Side-chain changes in a minibinder for dTDP-4-dehydrorhamnose 3,5-epimerase

The starting design is a 63-residue minibinder that sets three strands and a helix against a loop-rich surface of bacterial dTDP-4-dehydrorhamnose 3,5-epimerase. All structures and outcomes here are computed predictions, not laboratory measurements.

Target sequence: MESNFKTSTSSIDDLLIIQRFSRDDSRGFFSKIFNFEDFEQLGLDFQVVQINQSLTKKKGSVRGLHFQFPPAAETKMVSCIRGEVFDVALDLRKGSKSFLGWHGEVLSEKNFKSLLIPKGFAHGFQTLTDDCEMLYLHTEKYSPELEGALNVNDPAIKIQWPLEISQISERDKQHPYITQEFKGVLV

Starting design: MFDYKYKTKVNEKGDTLIVFFYLNGEELSTFLLNLKLMSLKKAKERAKRISKEIKKWVIKKEQ

Predicted structure:
């Protein structure tokens, strides 16, 4: 049976790259972003309860790094449906061999890649074009009381952003830097 | 038996409240709350609420 999706591994355990496909004709294209049964056949337990969309207008803008604590820890799938982003997942899992390691992936409207980010990771991205639209599929509801964040410029994390940061919200500028005492989050 | 505790500590710089969550003497999780965005009083109240939710979740997983 042919799958509508392919998975690829990253350098970080459990962090997967999802390749999507399009069906083109003279009117445009059709592409599945998600199908529950297809994901189950790939061995992925991804029970979506919320879908969100964002638009980020300016090239070089950064959002992140965001996550939710248990019991609101989530798996999320992040896709770029317009434009191009450098998408980052940071491993915060307590005891992980890749703790504080990160993976960056270029997601674009043209490459049909998505990043499937497990519980215990923080997420952020930098826009590589103007007018980037992102689609987020979540396994948990938004829980403002259990939201956490880390600074995108943290020298202990050292994310290699492809561009100079052109725009970042005041809230995201002020996220904490990690401390020696930070041992990660339970999943 | 569940011996749940949490502890808080302000970092040396004074801009972060560090929250440690313990179950049966074992550190399970660490949280960081930004004292530039909230008062210490509010951060301690939030740490209590977060820890209470994690306690409920841990207990539920053991059932």
């Amino acid at each position: 049976m042919e799958s509508n999706f392919k998975t690829s591994t990253s350098s970080i355990d459990d962090l997967l790259i999802i390749q999507r496909f399009s069906r083109d004709d003279s009117r445009g294209f059709f592409s599945k972003i998600f199908n529950f049964e297809d994901f189950e056949q790939l061995g992925l337990d991804f029970q979506v309860v919320q879908i969100n969309q964002s638009l980020t207008k300016k090239k070089g803008s950064v959002r992140g790094l965001h996550f939710q604590f248990p019991p609101a820890a989530e798996t999320k799938m992040v896709s770029c449906i317009r434009g191009e982003v450098f998408d980052v997942a940071l491993d915060l899992r307590k005891g992980s061999k890749s703790f504080l390691g990160w993976h960056g992936e270029v997601l674009s409207e043209k490459n049909f890649k998505s990043l499937l980010i497990p519980k215990g990771f923080a997420h952020g991205f930098q826009t590589l074009t103007d007018d980037c639209e992102m689609l987020y599929l979540h396994t948990e509801k938004y829980s403002p009381e259990l939201e956490g964040a880390l600074n995108v410029n943290d020298p202990a994390i050292k994310i290699q952003w492809p561009l100079e940061i052109s725009q970042i919200s005041e809230r995201d500028k002020q996220h904490p830097y990690i401390t020696q005492e930070f041992k990660g989050v339970l999943v | 038996m569940f011996d749940y505790k949490y502890k808080t500590k302000v970092n040396e710089k004074g801009d972060t409240l560090i929250v440690f969550f313990y179950l049966n003497g074992e550190e399970l999780s660490t949280f960081l709350l930004n004292l530039k965005l909230m008062s210490l009083k509010k951060a301690k109240e939030r740490a209590k609420r977060i820890s209470k939710e994690i306690k409920k979740w841990v207990i539920k997983k053991e059932q």

The binder's third strand runs along the target's C-terminal loop, where binder Thr30 pairs backbone to backbone with target Gly184. The binder's helix reaches the target loops around Pro70 and Glu145. Below, residues numbered up to 63 are the binder's, and all higher numbers are the target's. Each step changes the reference, meaning the best design so far, and is compared with it.

1. Problem: What does S29Y+W57Y do? Solution: The pair is predicted to weaken binding and is dropped. In the reference, Trp57 on the helix rests against target Pro70, Pro71 and Leu186, while Ser29 on the third strand only grazes the target. The variant cannot be placed reliably, so its contacts are unknown. Tyrosine may cover the prolines less well than tryptophan, or be too bulky at position 29.

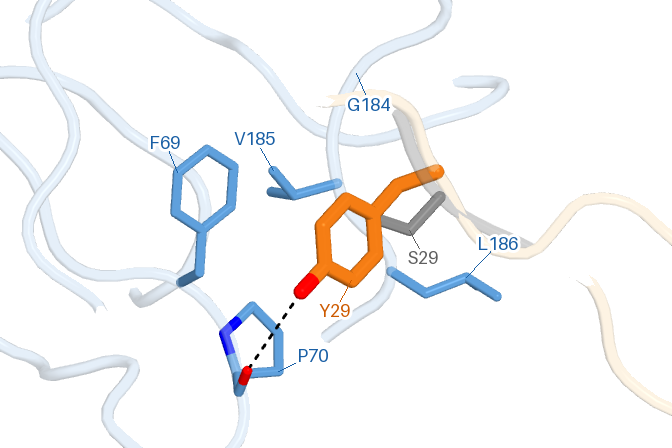
S29Y near target Phe69, Gly184 and Leu186, with the old side chain gray, the new one orange and target residues blue. Here and below, any dashes link polar atoms that lie close in one sampled model; the discussion ignores those that don't recur across predictions.

2. Problem: How does R46T fare? Solution: It underperforms in silico, and the reference stands. Arg46 reaches from the helix to hydrogen-bond with the backbone of target Pro144, Glu145 and Glu147. No dependable arrangement emerges for the variant, but threonine is probably too short to replace those bonds.

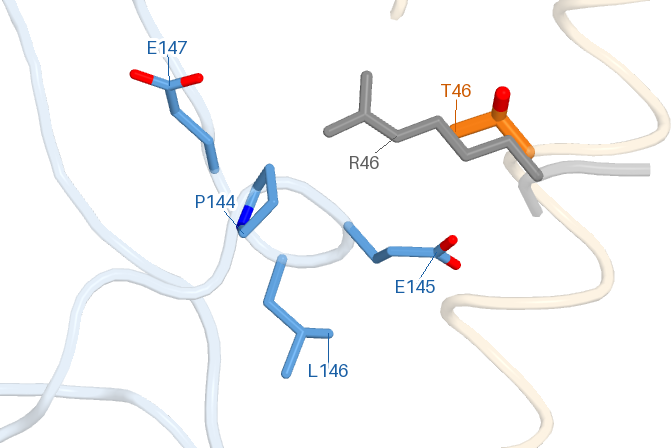
R46T beside target Pro144, Glu145, Leu146 and Glu147.

3. Problem: What follows from F31G? Solution: Predicted binding is about the same, so Phe31 stays. Its ring, on the third strand, lies against target Phe69, which glycine hardly reaches. Binder Ile50 picks up contact with Phe69, which may offset the loss.

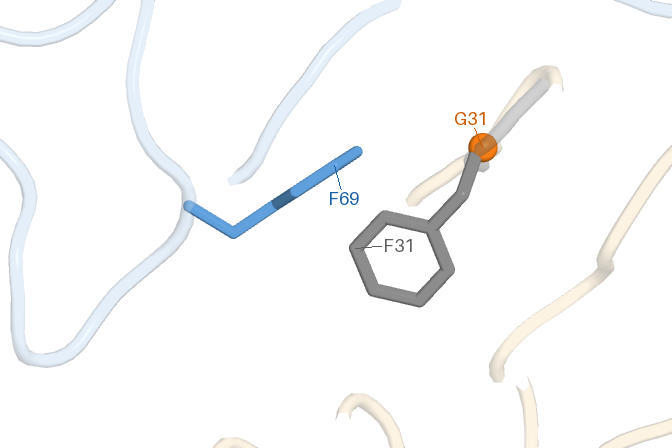
F31G beside target Phe69.

4. Problem: How does N11H compare? Solution: It is level with the reference by the score and is not kept. Histidine in this binder loop leans on target Thr179, which asparagine only brushes, while binder Leu32 loses contact with target Pro176. The two effects may cancel.

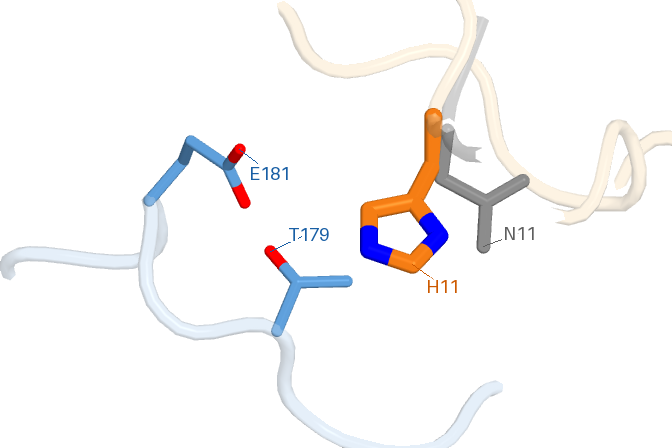
N11H near target Thr179 and Glu181.

5. Problem: What happens with L32I+I54K? Solution: The pair is predicted to diminish binding greatly and is discarded. Leu32 on the third strand nestles against target Pro176 and Phe182, and Ile54 on the helix skims target Pro70. The variant has no trustworthy modelled position. A differently branched side chain at 32 or a charge near nonpolar surface at 54 could be responsible.

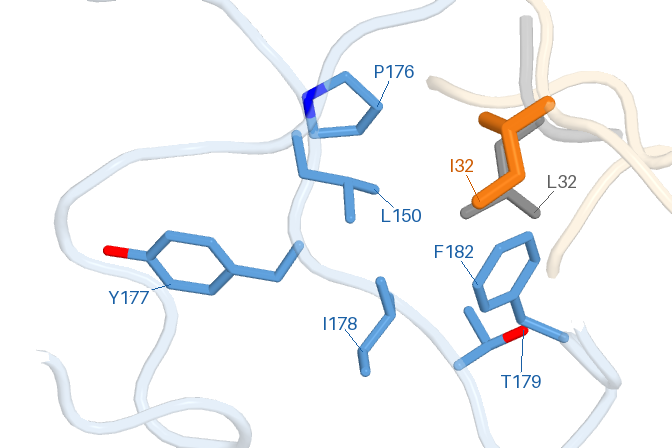
L32I among target Leu150, Pro176, Ile178 and Phe182.

6. Problem: What is the effect of F31W? Solution: It performs much like the reference in silico and is set aside. Tryptophan meets target Phe69 as phenylalanine does. Together with the glycine result, this suggests that size at position 31 matters little in the starting design.

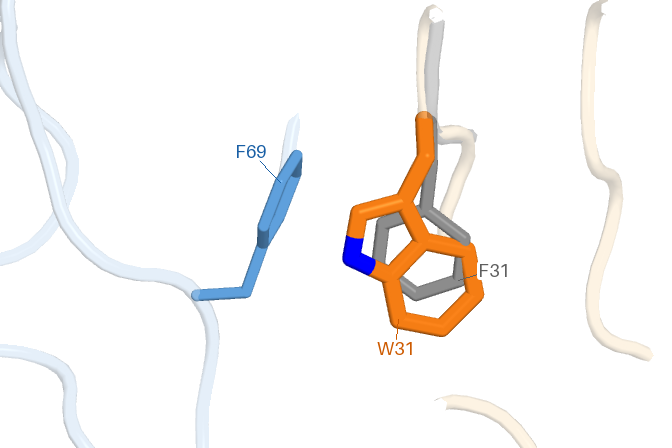
F31W beside target Phe69.

7. Problem: Where does L28K+T30S lead? Solution: Predicted binding is essentially unchanged, and neither change is kept. On the third strand, Lys28 gives up leucine's close contact with target Leu186. Ser30 loses threonine's contact with target Phe182, but preserves the hydrogen bonds and adds another to the Gly184 backbone. Elsewhere, binder Ser29 settles against Leu186 and Ile50 against Phe69, perhaps compensating.

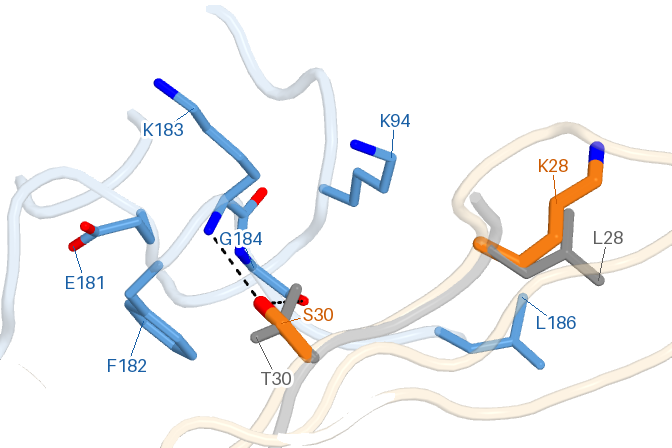
L28K+T30S near target Lys94, Phe182, Lys183, Gly184 and Leu186.

8. Problem: What does N34S do? Solution: It is predicted to strengthen binding greatly and becomes the reference. Serine on the third strand keeps asparagine's hydrogen bond to the backbone of target Gln174 and also fits against His175. Nearby, binder Lys36 gains contact with Gln174, and Leu37 with Arg171. The shorter side chain probably lets the adjoining binder loop sit closer to this target helix.

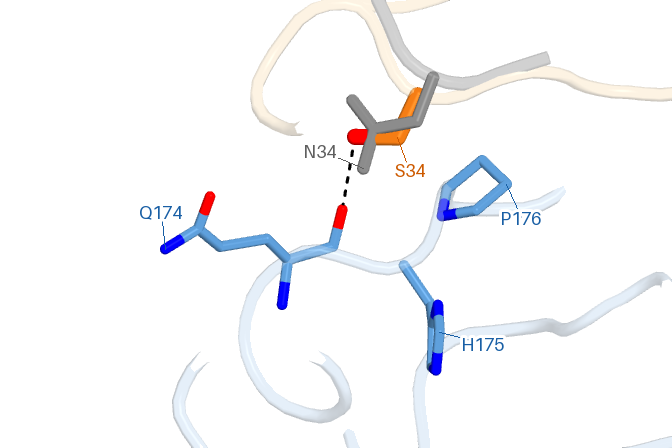
N34S beside target Gln174, His175 and Pro176.

9. Problem: How does L37F fare? Solution: It is inferior by the score, so Leu37 remains. Leucine in this loop touches target Arg171 and Gln174, whereas phenylalanine retains only Gln174. The rigid ring may fit this spot less well, and a new contact between binder Glu53 and target Leu146 apparently does not make up for it.

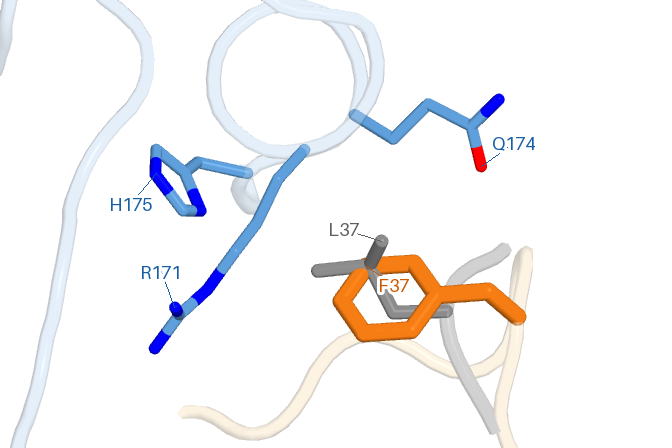
L37F near target Arg171, Gln174 and His175.

10. Problem: What comes of E27D+E62F? Solution: The pair is predicted to boost binding, and both changes carry forward. Glu62, at the helix end, has no lasting target contact, but phenylalanine there lies against target Leu186. On the third strand, Asp27 loses the backbone hydrogen bond with target Lys94, while Ser29 gains contact with Phe69 and Leu32 with Ile178. Covering the nonpolar Leu186 is a plausible cause, though neither change is tested alone.

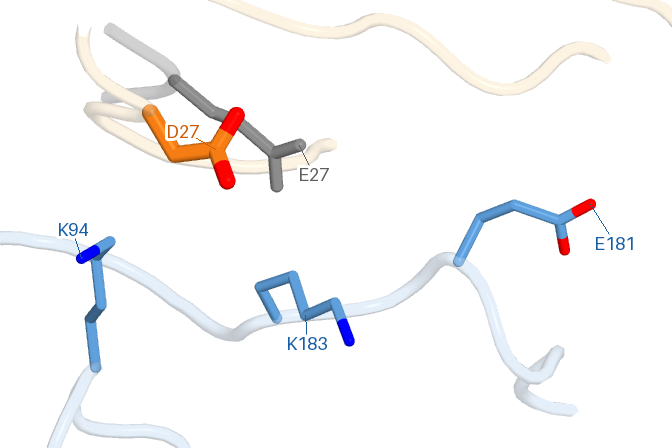
E27D near target Lys94, Glu181 and Lys183.

11. Problem: How does I54F compare? Solution: It outperforms the reference in silico and replaces it. Isoleucine on the helix now contacts target Phe69, while phenylalanine spans both Phe69 and Pro70, probably because a broad aromatic face suits these rings. Binder Ile50 also meets Phe69, Ser29 hydrogen-bonds to the Gly184 backbone, and Asp27 recovers the bond with Lys94, although Leu32 leaves Ile178.

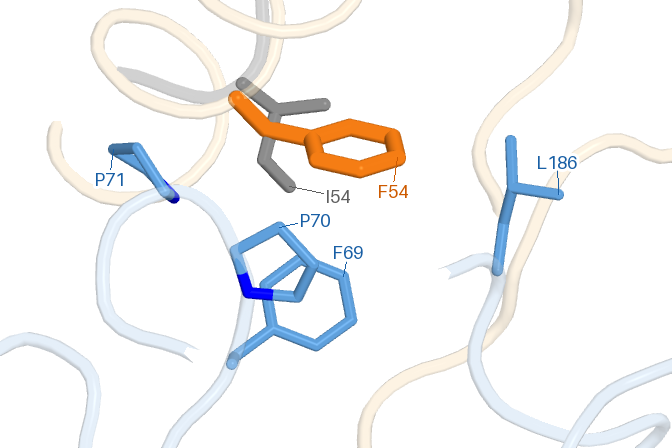
I54F among target Phe69, Pro70, Pro71 and Leu186.

12. Problem: What happens with F21Y+R49K? Solution: Binding is predicted to weaken, and the pair is dropped. Tyr21 on the second strand keeps phenylalanine's contact with target Phe69, but Lys49 on the helix loses arginine's salt bridge to target Glu145. Other contacts come and go, including a new salt bridge from binder Lys7 to Glu181. Lysine's shorter reach may be the cost, though the added hydroxyl at 21 could also matter.

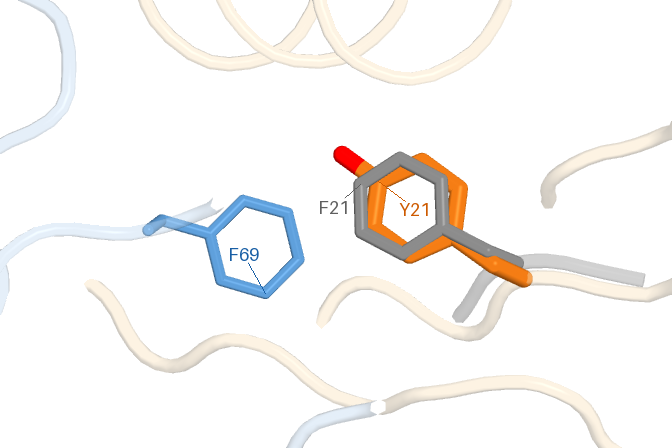
F21Y beside target Phe69.

13. Problem: What is the effect of E53L? Solution: By the score it is about equal, so Glu53 stays. Either side chain on the helix lies against target Pro71 and Leu146, and binder Arg49 adds close contact with Glu145 in the variant. Glutamate's carbon stem may already supply the nonpolar surface needed here.

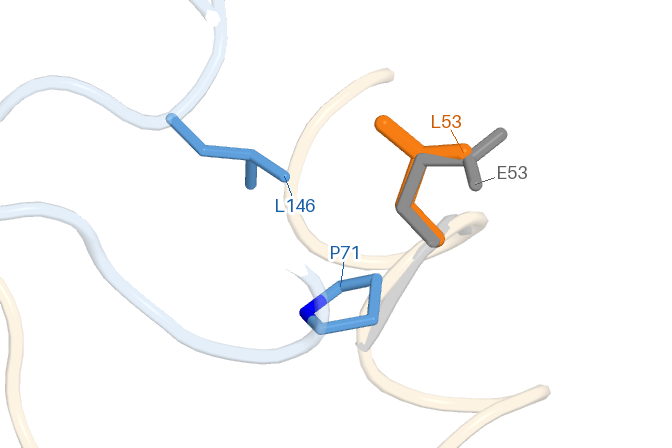
E53L near target Pro71 and Leu146.

14. Problem: Where does L28P+F31H lead? Solution: The pair underperforms in silico and is not kept. Pro28 loses leucine's hold on target Leu186, and proline, lacking a backbone NH, may distort the third strand. Phe31 by now touches target Phe67, Phe69, Glu147 and Gly148, of which histidine keeps only the aromatic partners. Binder Arg46 also trades its bonds to the Pro144 and Glu145 backbone for a salt bridge with Glu145. Either change could be responsible.

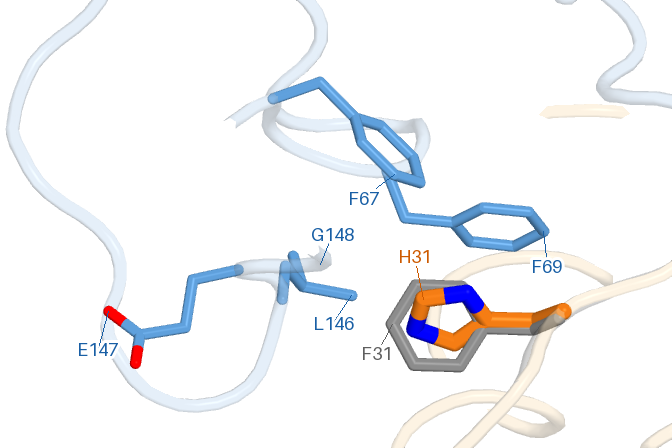
F31H among target Phe67, Phe69, Glu147 and Gly148.

15. Problem: What follows from F54I+F62Y? Solution: It is inferior by the score, and the reference stands. Ile54 keeps target Phe69 but loses Pro70, and Tyr62 only brushes Leu186. The Ser29 bond to Gly184 and the Ile50 contact with Phe69 also disappear. Reversing step 11 probably contributes, while the share of the more polar tyrosine is unresolved.

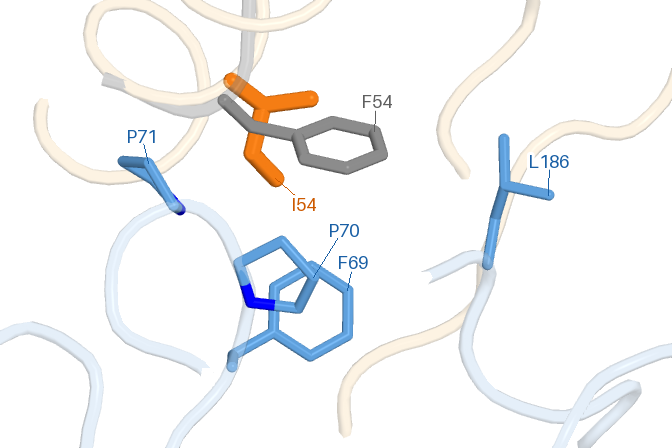
F54I among target Phe69, Pro70, Pro71 and Leu186.

16. Problem: How does L37T+I50Y fare? Solution: The pair is predicted to diminish binding sharply and is discarded. Thr37 keeps target Gln174 but loses Arg171. Tyr50 on the helix retains isoleucine's contacts with target Phe69 and Leu146 and adds a hydrogen bond to the Pro70 backbone. However, binder Phe21 and Ser29 both leave Phe69, and Ser29 loses its Gly184 bond. The larger ring may displace its neighbors, but its effect cannot be separated from the loop change.

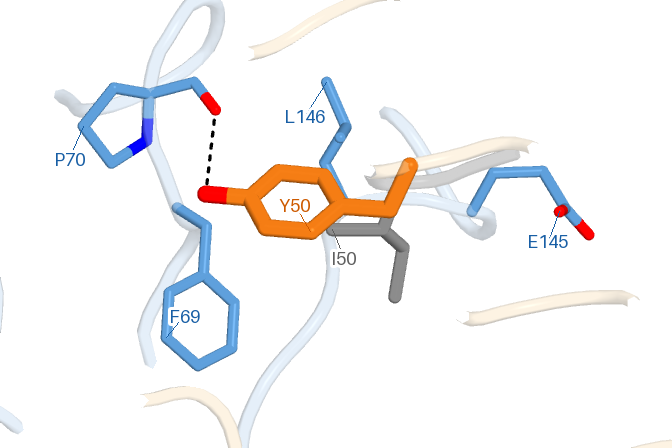
I50Y near target Phe69, Pro70, Glu145 and Leu146.

17. Problem: What does I18V+F54I do? Solution: It is far inferior by the score and is dropped. Ile18 on the second strand rests on target Thr179 and Glu181, which the shorter valine scarcely reaches. Ile54 again loses Pro70, with the same losses at Ser29 and Ile50 as in step 15, and binder Phe31 leaves Phe67. Loosening separate patches at once may explain the size of the drop.

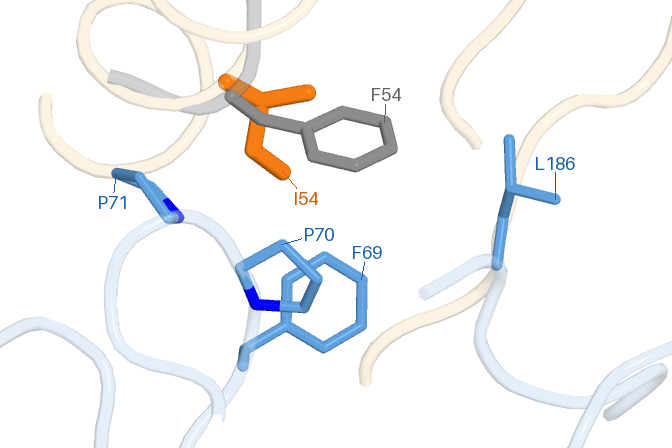
F54I beside target Phe69, Pro70, Pro71 and Leu186.

The best design is the reference from step 11, carrying E27D+N34S+I54F+E62F. It is predicted to bind far more strongly than the start, and its interface is modelled with confidence.

Final design: MFDYKYKTKVNEKGDTLIVFFYLNGEDLSTFLLSLKLMSLKKAKERAKRISKEFKKWVIKKFQ

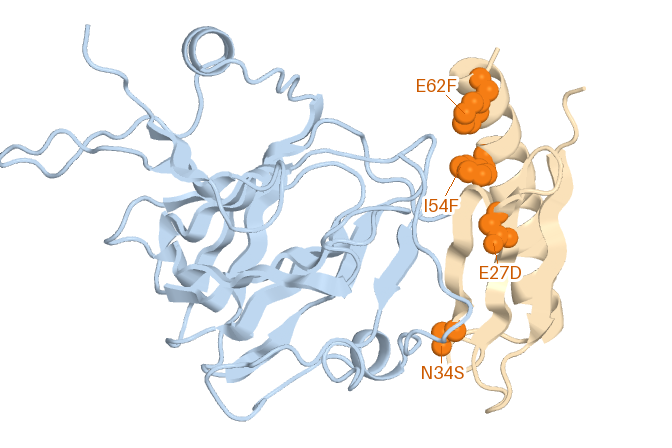
The final complex, with the target pale blue, the binder pale orange and side chains that differ from the start as orange spheres.

Against this target, the predictions favor a binder strand that hydrogen-bonds to the backbone around target Gly184, with Leu32 against Pro176 and Phe182. The clearest single gains come from a small hydrogen-bonding serine at binder position 34, beside target Gln174 and His175, and an aromatic ring at 54, over Phe69 and Pro70. Single changes also favor a long arginine at 46, reaching the target backbone around Glu145, and leucine over phenylalanine at 37. Support for binder Phe62, Arg49, Ile18, Leu32, Ile50 and Trp57 is less direct, since it comes from paired changes.

Binder positions 11, 31 and 53 tolerate the single changes tried, without predicted gain. The predictions argue against shortening the side chains at 46 and 54 and, more tentatively, against proline in the third strand or tyrosine at 29 or 50.